The starting design is an 85-residue helical minibinder with no settled position on its target, a bacterial cyclophilin-like domain-containing protein. All structures and outcomes here are computed predictions, untested by experiment.

Starting binder: MKVTLEEVMREFRRRMAGSREEFGREAGELLAIVLEFAREYGIDEARVKYLFNSNVADYVAGEITAEELLRTMREILEFALRVYQ

Target: MHSITLLLGGKTLVASLEDNSASRDFLALLPLELELSDYGASEKIADLPKKLSTLDVPSGHSAKVGDLTYYAPWGNLAIFYRDHGYAQGLIPLGRIDTGKELMKFSGKQEIRIEKSGLIESKQLKSHFNKE

Backbone model:
């Protein structure tokens, strides 16, 4: 599991990524700056600069509020703020742990997504090296 | 020929002239038009159907306005067209 940070209009959301081929490819793209726009009154979407691997992912997913997903047929990130029934090709990447209510905004909004675990990794190395 | 996005949106507007309850009773016919549009352009029918049903239910229940329903449905179909073009 990898922790990531979403920066939305001066607010910070924290999310966790699952461990699958798509989520590993997504992590490797970070940091990203994207423009989120509403889709279907249920999710915020943005195109990704690359398609993600679907080698070892489920064939589809039933999304819940706060899920970060990749819709493989269209190649976009989708962040849900309403539940969505099963969709083939919808790949779970992770979920928002803190701040998911902030996804219910009007209009388009820029978001920055970046890795969060860098600080914890440095702390572990420092801890180990103390001895 | 192919049904255009504007023709689909016109079918929504035509049916909104009556009550929300009348709209709800006619929703199945409207869904069939939306799904035929999706098929003609290679759009995933299951996602479109889910989003149609969810938003129409909200409209019939009075949770969203006619303008909100129209905007949302147009966005659903326009984005899919861009991806598949």
């Amino acid at each position: 599991m990898h922790s990531i940070t979403l920066l939305l209009g001066g607010k910070t959301l924290v999310a966790s990524l699952e461990d699958n081929s798509a989520s590993r490819d997504f992590l490797a793209l970070l940091p990203l700056e994207l423009e989120l726009s509403d889709y279907g009154a249920s999710e915020k979407i943005a195109d990704l600069p690359k398609k993600l691997s679907t080698l070892d992912v489920p064939s589809g997913h039933s999304a819940k509020v706060g899920d970060l997903t990749y819709y493989a047929p269209w190649g976009n990130l989708a962040i849900f703020y309403r539940d969505h029934g099963y969709a083939q090709g919808l790949i779970p990447l992770g979920r928002i742990d803190t701040g998911k209510e902030l996804m219910k905004f009007s209009g388009k909004q820029e978001i920055r997504i970046e890795k969060s675990g860098l600080i914890e990794s440095k702390q572990l190395k420092s801890h180990f090296n103390k001895e | 020929m192919k049904v255009t996005l504007e023709e689909v949106m016109r079918e929504f507007r035509r049916r909104m002239a009556g009550s929300r309850e009348e709209f709800g009773r006619e929703a199945g016919e409207l869904l069939a038009i939306v799904l035929e549009f999706a098929r003609e352009y290679g759009i995933d029918e299951a996602r479109v159907k889910y989003l149609f049903n969810s938003n129409v239910a909200d409209y019939v229940a009075g949770e969203i306005t006619a303008e909100e329903l129209l905007r949302t449905m147009r966005e659903i179909l326009e984005f899919a067209l861009r991806v598949y073009q």

Each candidate alters the baseline, the best binder so far. The first has lysine in place of Arg47 in helix 3 and, in helix 4, tryptophan in place of Ile76, glutamate in place of Val83 and phenylalanine in place of Tyr84. Predicted affinity is reduced. Neither design docks reliably, so contacts cannot explain why.

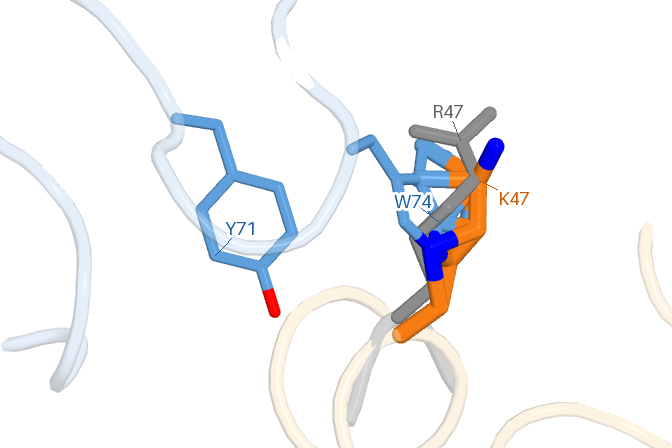
Lysine in place of Arg47 by target Tyr71 and Trp74, with the old side chain overlaid in gray, the new one orange and target residues blue. Here and below, any dashes link polar atoms that lie close in one sampled model; the discussion ignores those that don't recur across predictions.

The next candidate puts glutamine in place of both Asn55 (helix 3) and Phe79 (helix 4), and phenylalanine in place of Glu75 (helix 4). The modelled outcome is a loss of engagement, with placement still uncertain.

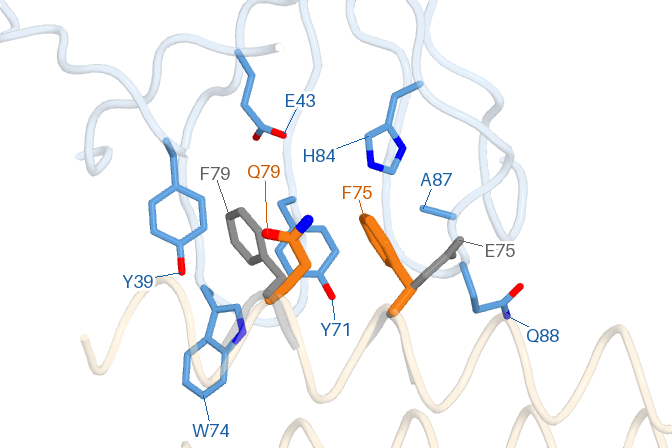
Binder Gln79 and Phe75, with target Tyr39, Tyr71 and Trp74.

Leucine in place of loop residue Ile43 comes with glycine in place of Phe79 and proline in place of Ala80. The binder is expected to bind about as before, although glycine and proline generally destabilize helices. The changes are not kept.

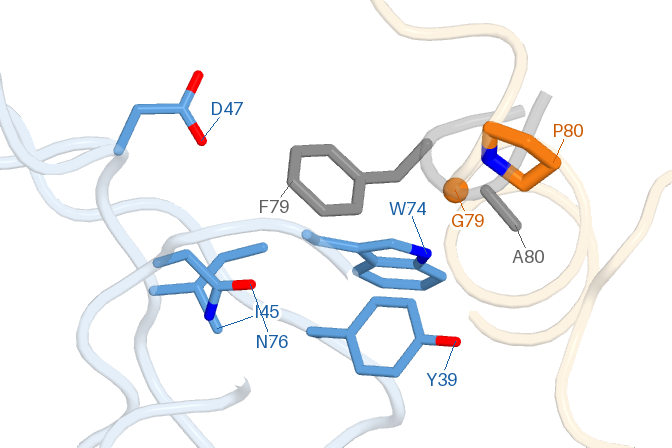
Binder Gly79 and Pro80, with target Tyr39, Ile45 and Trp74.

With valine in place of Asp58 in helix 3 and glutamine in place of Glu75, predicted binding is impaired. Two negative charges go, but there is no dependable interface to interpret.

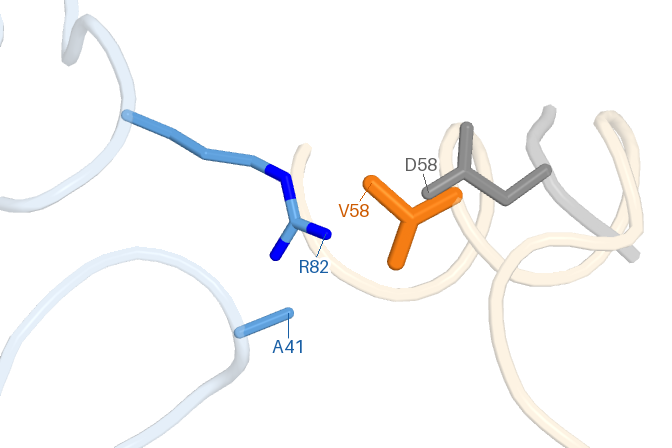
Binder Val58, with target Ala41 and Arg82.

Another candidate has valine in place of loop residue Asp44, leucine in place of both Asn55 and Thr72, and asparagine in place of Ala80. It is a weaker predicted binder than the baseline and still finds no definite site.

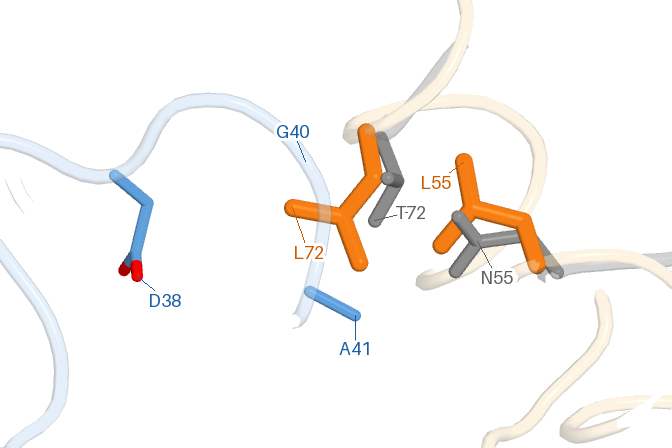
Binder Leu72 and Leu55, with target Asp38, Gly40 and Ala41.

Leucine goes in place of both Ile43 and Ser54, phenylalanine in place of Tyr50 and histidine in place of Val83. The modelled hold tightens, and this becomes the baseline. A defined interface appears: on helix 3, Phe50 rests against target His84 and Gly85, and Leu54 against target Arg82, while His83 on helix 4 meets target Trp74. Leu43 makes no consistent contact. A more hydrophobic helix 3 face may help seat the binder, though no change is isolated.

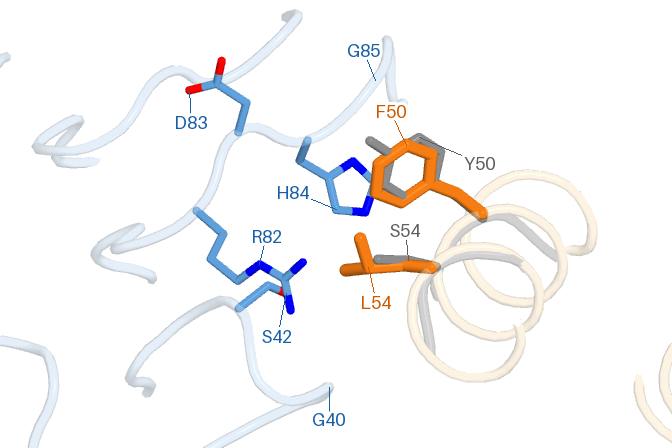
Binder Phe50 and Leu54, with target Arg82, His84 and Gly85.

Binder Asn55 hydrogen-bonds to the backbone of target Gly40, and Asp58 forms a salt bridge with target Arg82. After isoleucine in place of Asn55 and glutamate in place of Asp58, predicted affinity is greatly reduced and docking becomes uncertain. Isoleucine's side chain cannot hydrogen-bond, and glutamate may be too long for the bridge.

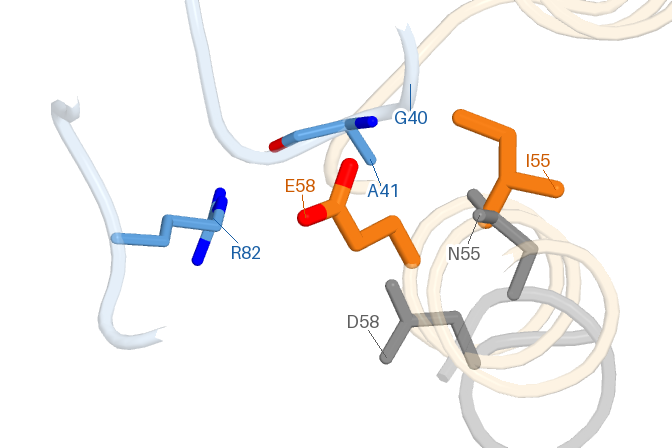
Binder Ile55 and Glu58, with target Gly40 and Arg82.

Proline goes in place of both Asp44, which grazes target Tyr71, and the bridging Asp58. Valine in place of Phe79 replaces a ring lying against target Tyr39, Ile45 and Trp74, and glutamate in place of His83 alters another contact with that tryptophan. The computed outcome is a large loss, with no clear placement. Proline at 58 plausibly distorts helix 3 besides removing the bridge.

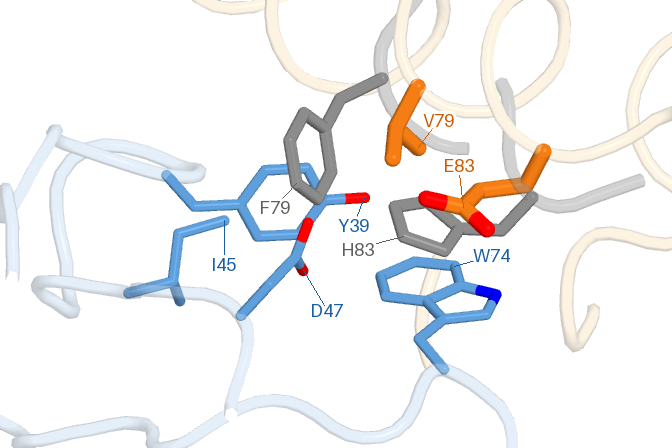
Binder Val79 and Glu83, with target Tyr39, Ile45, Asp47 and Trp74.

Binder Arg47 pairs with target Glu43, hydrogen-bonds to target His84 and touches target Tyr71 and Ala87; Leu51 covers target Tyr39 and Gly40. This candidate has glutamate in place of Arg47, serine in place of Leu51, tryptophan in place of Leu54 and threonine in place of Asn55. It is expected to bind far more loosely and has no reliable fit. Repulsion from target Glu43 and lost hydrophobic contact are possible causes.

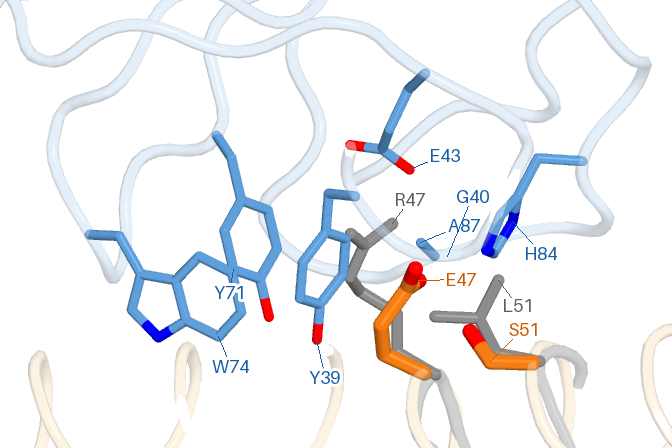
Binder Glu47 and Ser51, with target Tyr39, Glu43 and Tyr71.

On helix 4, isoleucine goes in place of Thr72, which touches target Gly40, and glutamate in place of Phe79, beside target Tyr39, Ile45 and Trp74. Predicted binding is greatly improved, and both changes carry forward. Ile72 reaches target Ala41 as well as Gly40, perhaps covering this loop better. Glu79 keeps the ring's neighbours but lies near the negative target Asp47, so it may be tolerated rather than helpful.

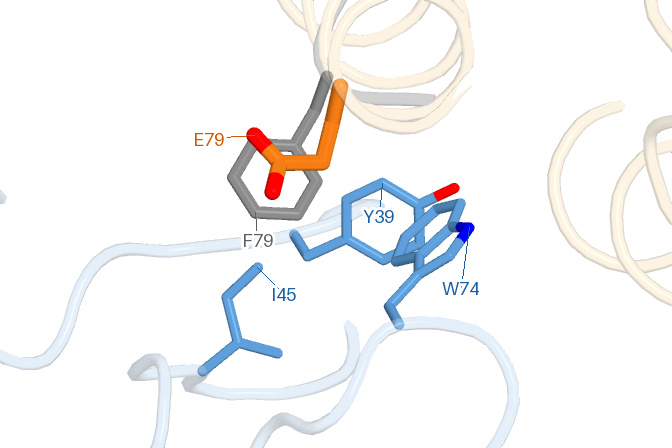
Binder Glu79, with target Tyr39, Ile45 and Trp74.

Leucine in place of Met16 (helix 1) and glycine in place of Ala46 (helix 3) alter residues outside the interface. They accompany tyrosine in place of Arg47, which engages target Glu43, Tyr71 and His84. This variant is a much stronger predicted binder and becomes the baseline. Tyr47 hydrogen-bonds to target Glu43 and nestles against target Tyr71, His84 and Ala87, while binder Leu43 gains contact with target Trp74 and binder Ala80 loses it. A hydroxyl-bearing ring may suit this partly aromatic patch, though Leu16 and Gly46 could contribute indirectly.

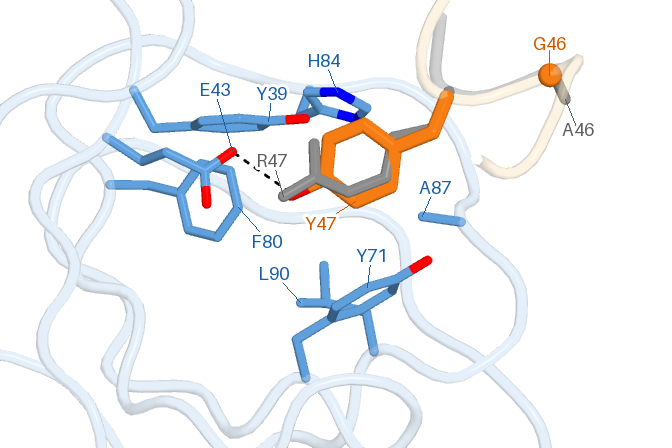
Binder Tyr47 and Gly46, with target Glu43, Tyr71, His84 and Ala87.

Serine goes in place of Leu51, over target Tyr39 and Gly40, and lysine in place of the binder's Arg82, which salt-bridges from helix 4 to target Asp47. The modelled hold loosens sharply. Ser51 only brushes target Gly40 and His84, Lys82 finds no lasting partner, and Tyr47 leaves target Tyr71. These losses apparently outweigh a new hydrogen bond between the Ile76 backbone and target Tyr39, and Glu79's separation from target Asp47.

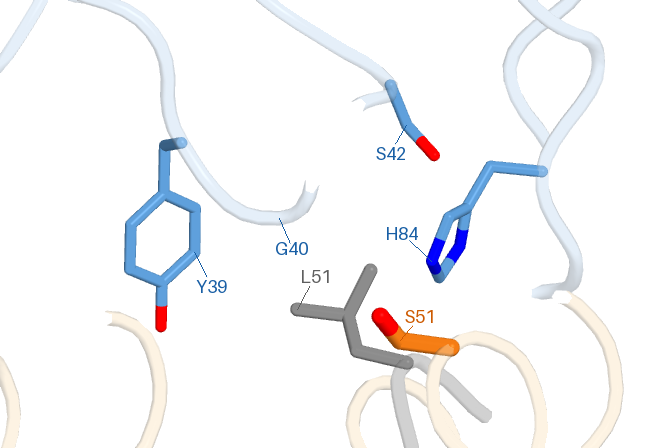
Binder Ser51, with target Tyr39, Gly40 and His84.

Lysine in place of Tyr47, isoleucine in place of Leu51 and asparagine in place of Arg82 alter partners of target Glu43, Tyr39 and Asp47, respectively. Predicted affinity is greatly reduced, and the binder's position is unresolved. Losing both the ring and a salt bridge could explain this.

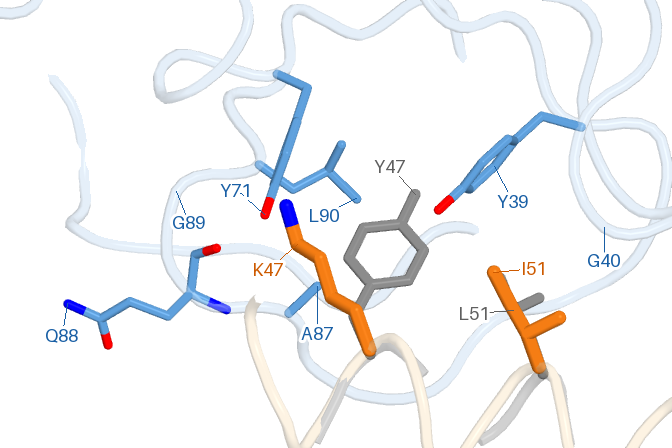
Binder Lys47 and Ile51, with target Tyr39, Gly40 and Tyr71.

Alanine in place of Gly46 accompanies glutamine in place of Glu75, which skims target Asp38 and Tyr39. Proline in place of Glu79 and valine in place of His83 change two neighbours of target Trp74. The outcome is a large predicted loss of engagement, without a settled fit. Proline may bend helix 4 where it meets the target.

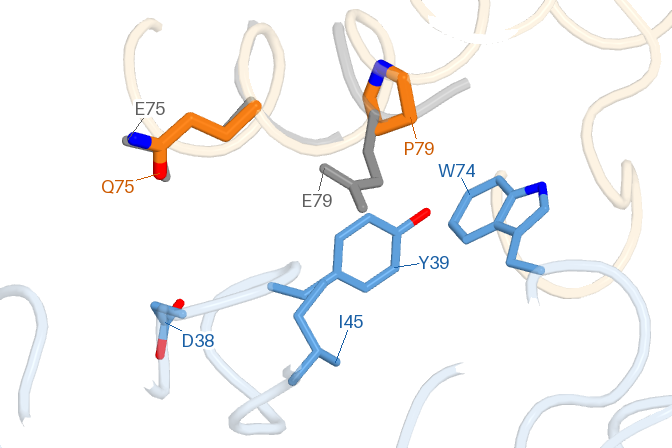
Binder Gln75 and Pro79, with target Asp38, Tyr39 and Trp74.

Next come arginine in place of Tyr47 and tyrosine in place of Phe50, both beside target His84, and valine in place of His83, beside target Trp74. The binder is expected to bind much more loosely. Yet Arg47 bridges to target Glu43, Tyr50 adds hydrogen bonds to the backbone of target Asp83 and Gly85, and Val83 still touches the tryptophan. The contacts do not readily explain the drop, though lost rings at 47 and 83 may matter.

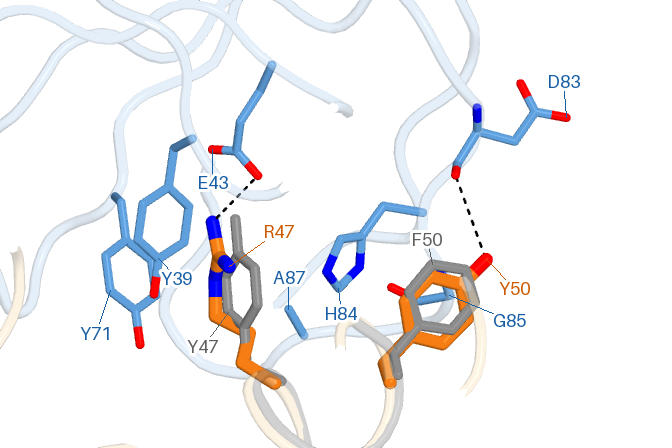
Binder Arg47 and Tyr50, with target Glu43, Asp83, His84 and Gly85.

Alanine in place of Asn55 and tryptophan in place of Asp58 change the polar partners of target Gly40 and Arg82. Modelled binding is severely impaired, and docking is unreliable. Neither replacement can reproduce the original interaction, suggesting that this pair helps position helix 3.

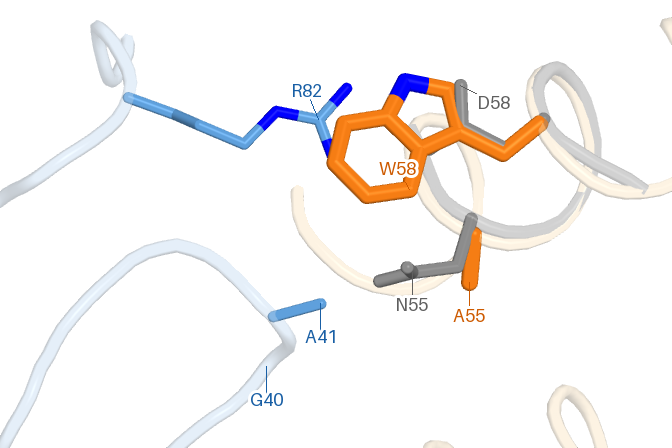
Binder Trp58 and Ala55, with target Gly40, Ala41 and Arg82.

Leucine goes in place of Asp44, at the edge of target Tyr71, and lysine in place of Arg82, the partner of target Asp47. This variant is a far weaker predicted binder, with no defined placement. Lysine may lack arginine's reach, or the loop may need aspartate for its shape.

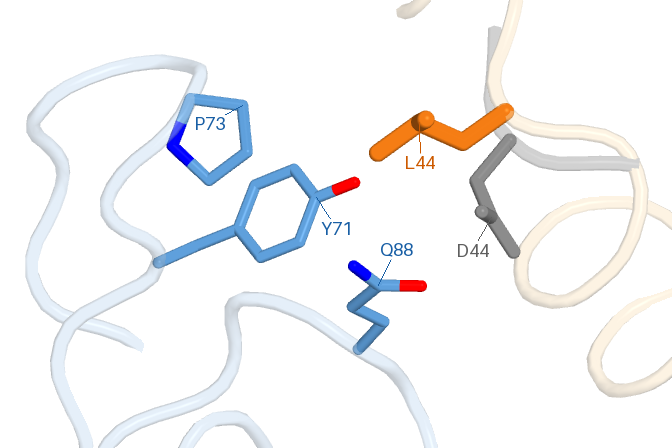
Binder Leu44, with target Tyr71, Pro73 and Gln88.

Arginine in place of Tyr47 and valine in place of His83 alter contacts with target Tyr71 and Trp74, alongside tyrosine in place of binder Arg74, outside the interface. The computed hold loosens greatly. Arg47 bonds to target Glu43 and His84, Val83 keeps its contact, Tyr74 stays unengaged, and Glu79 loses target Ile45. Removing both rings again accompanies a loss, but their contributions remain unseparated.

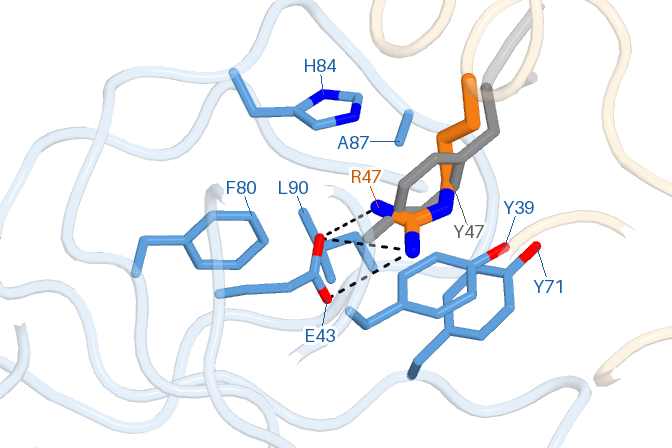
Binder Arg47, with target Glu43, Tyr71 and His84.

Phenylalanine in place of Leu43 and valine in place of Glu79 change neighbours of target Trp74, while valine in place of Tyr47 and threonine in place of Phe50 change those of target His84. Predicted affinity is greatly reduced, and no clear docking remains. The short, branched side chains probably cannot cover what the two rings did.

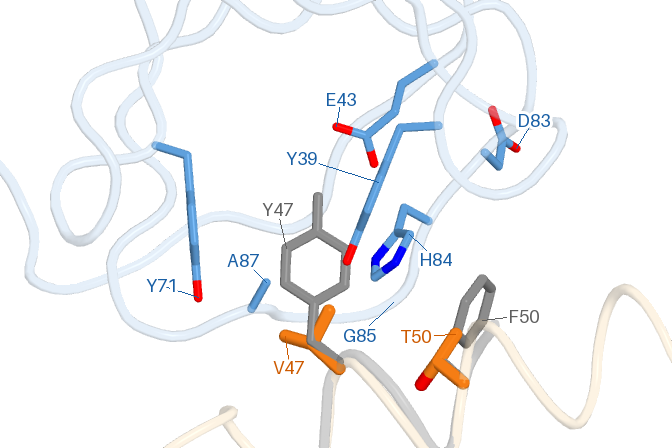
Binder Val47 and Thr50, with target Tyr71, His84 and Gly85.

The best design carries Leu16, Leu43, Gly46, Tyr47, Phe50, Leu54, Ile72, Glu79 and His83. It has a confidently modelled interface and is predicted to bind far better than the start.

Final binder: MKVTLEEVMREFRRRLAGSREEFGREAGELLAIVLEFAREYGLDEGYVKFLFNLNVADYVAGEITAEELLRIMREILEEALRHYQ

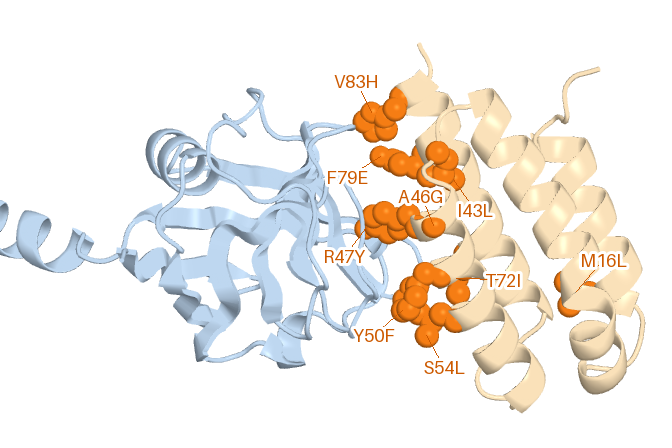
The final complex, with the target pale blue, the binder pale orange and side chains differing from the start as orange spheres.

The predictions favor an interface carried by binder helices 3 and 4, although changes always came in groups, so individual preferences are inferred. On helix 3, they favor tyrosine at 47 among target Glu43, Tyr71 and His84, phenylalanine at 50 against target His84 and Gly85, and leucines at 51 and 54 against target Tyr39 and Arg82. Short polar residues complete that face: Asn55 for the target's Gly40 backbone and Asp58 for its Arg82.

On helix 4, they favor isoleucines at 72 and 76 over target Tyr39 to Ala41, and arginine at 82 for target Asp47. Binder Glu79, His83 and loop residue Leu43 gather around target Trp74, and position 79 need not be aromatic. The predictions disfavor combinations that put proline in the docked helices, shrink Leu51, remove the ring at 47, or replace binder Asp58 or Arg82, even with a residue of the same charge.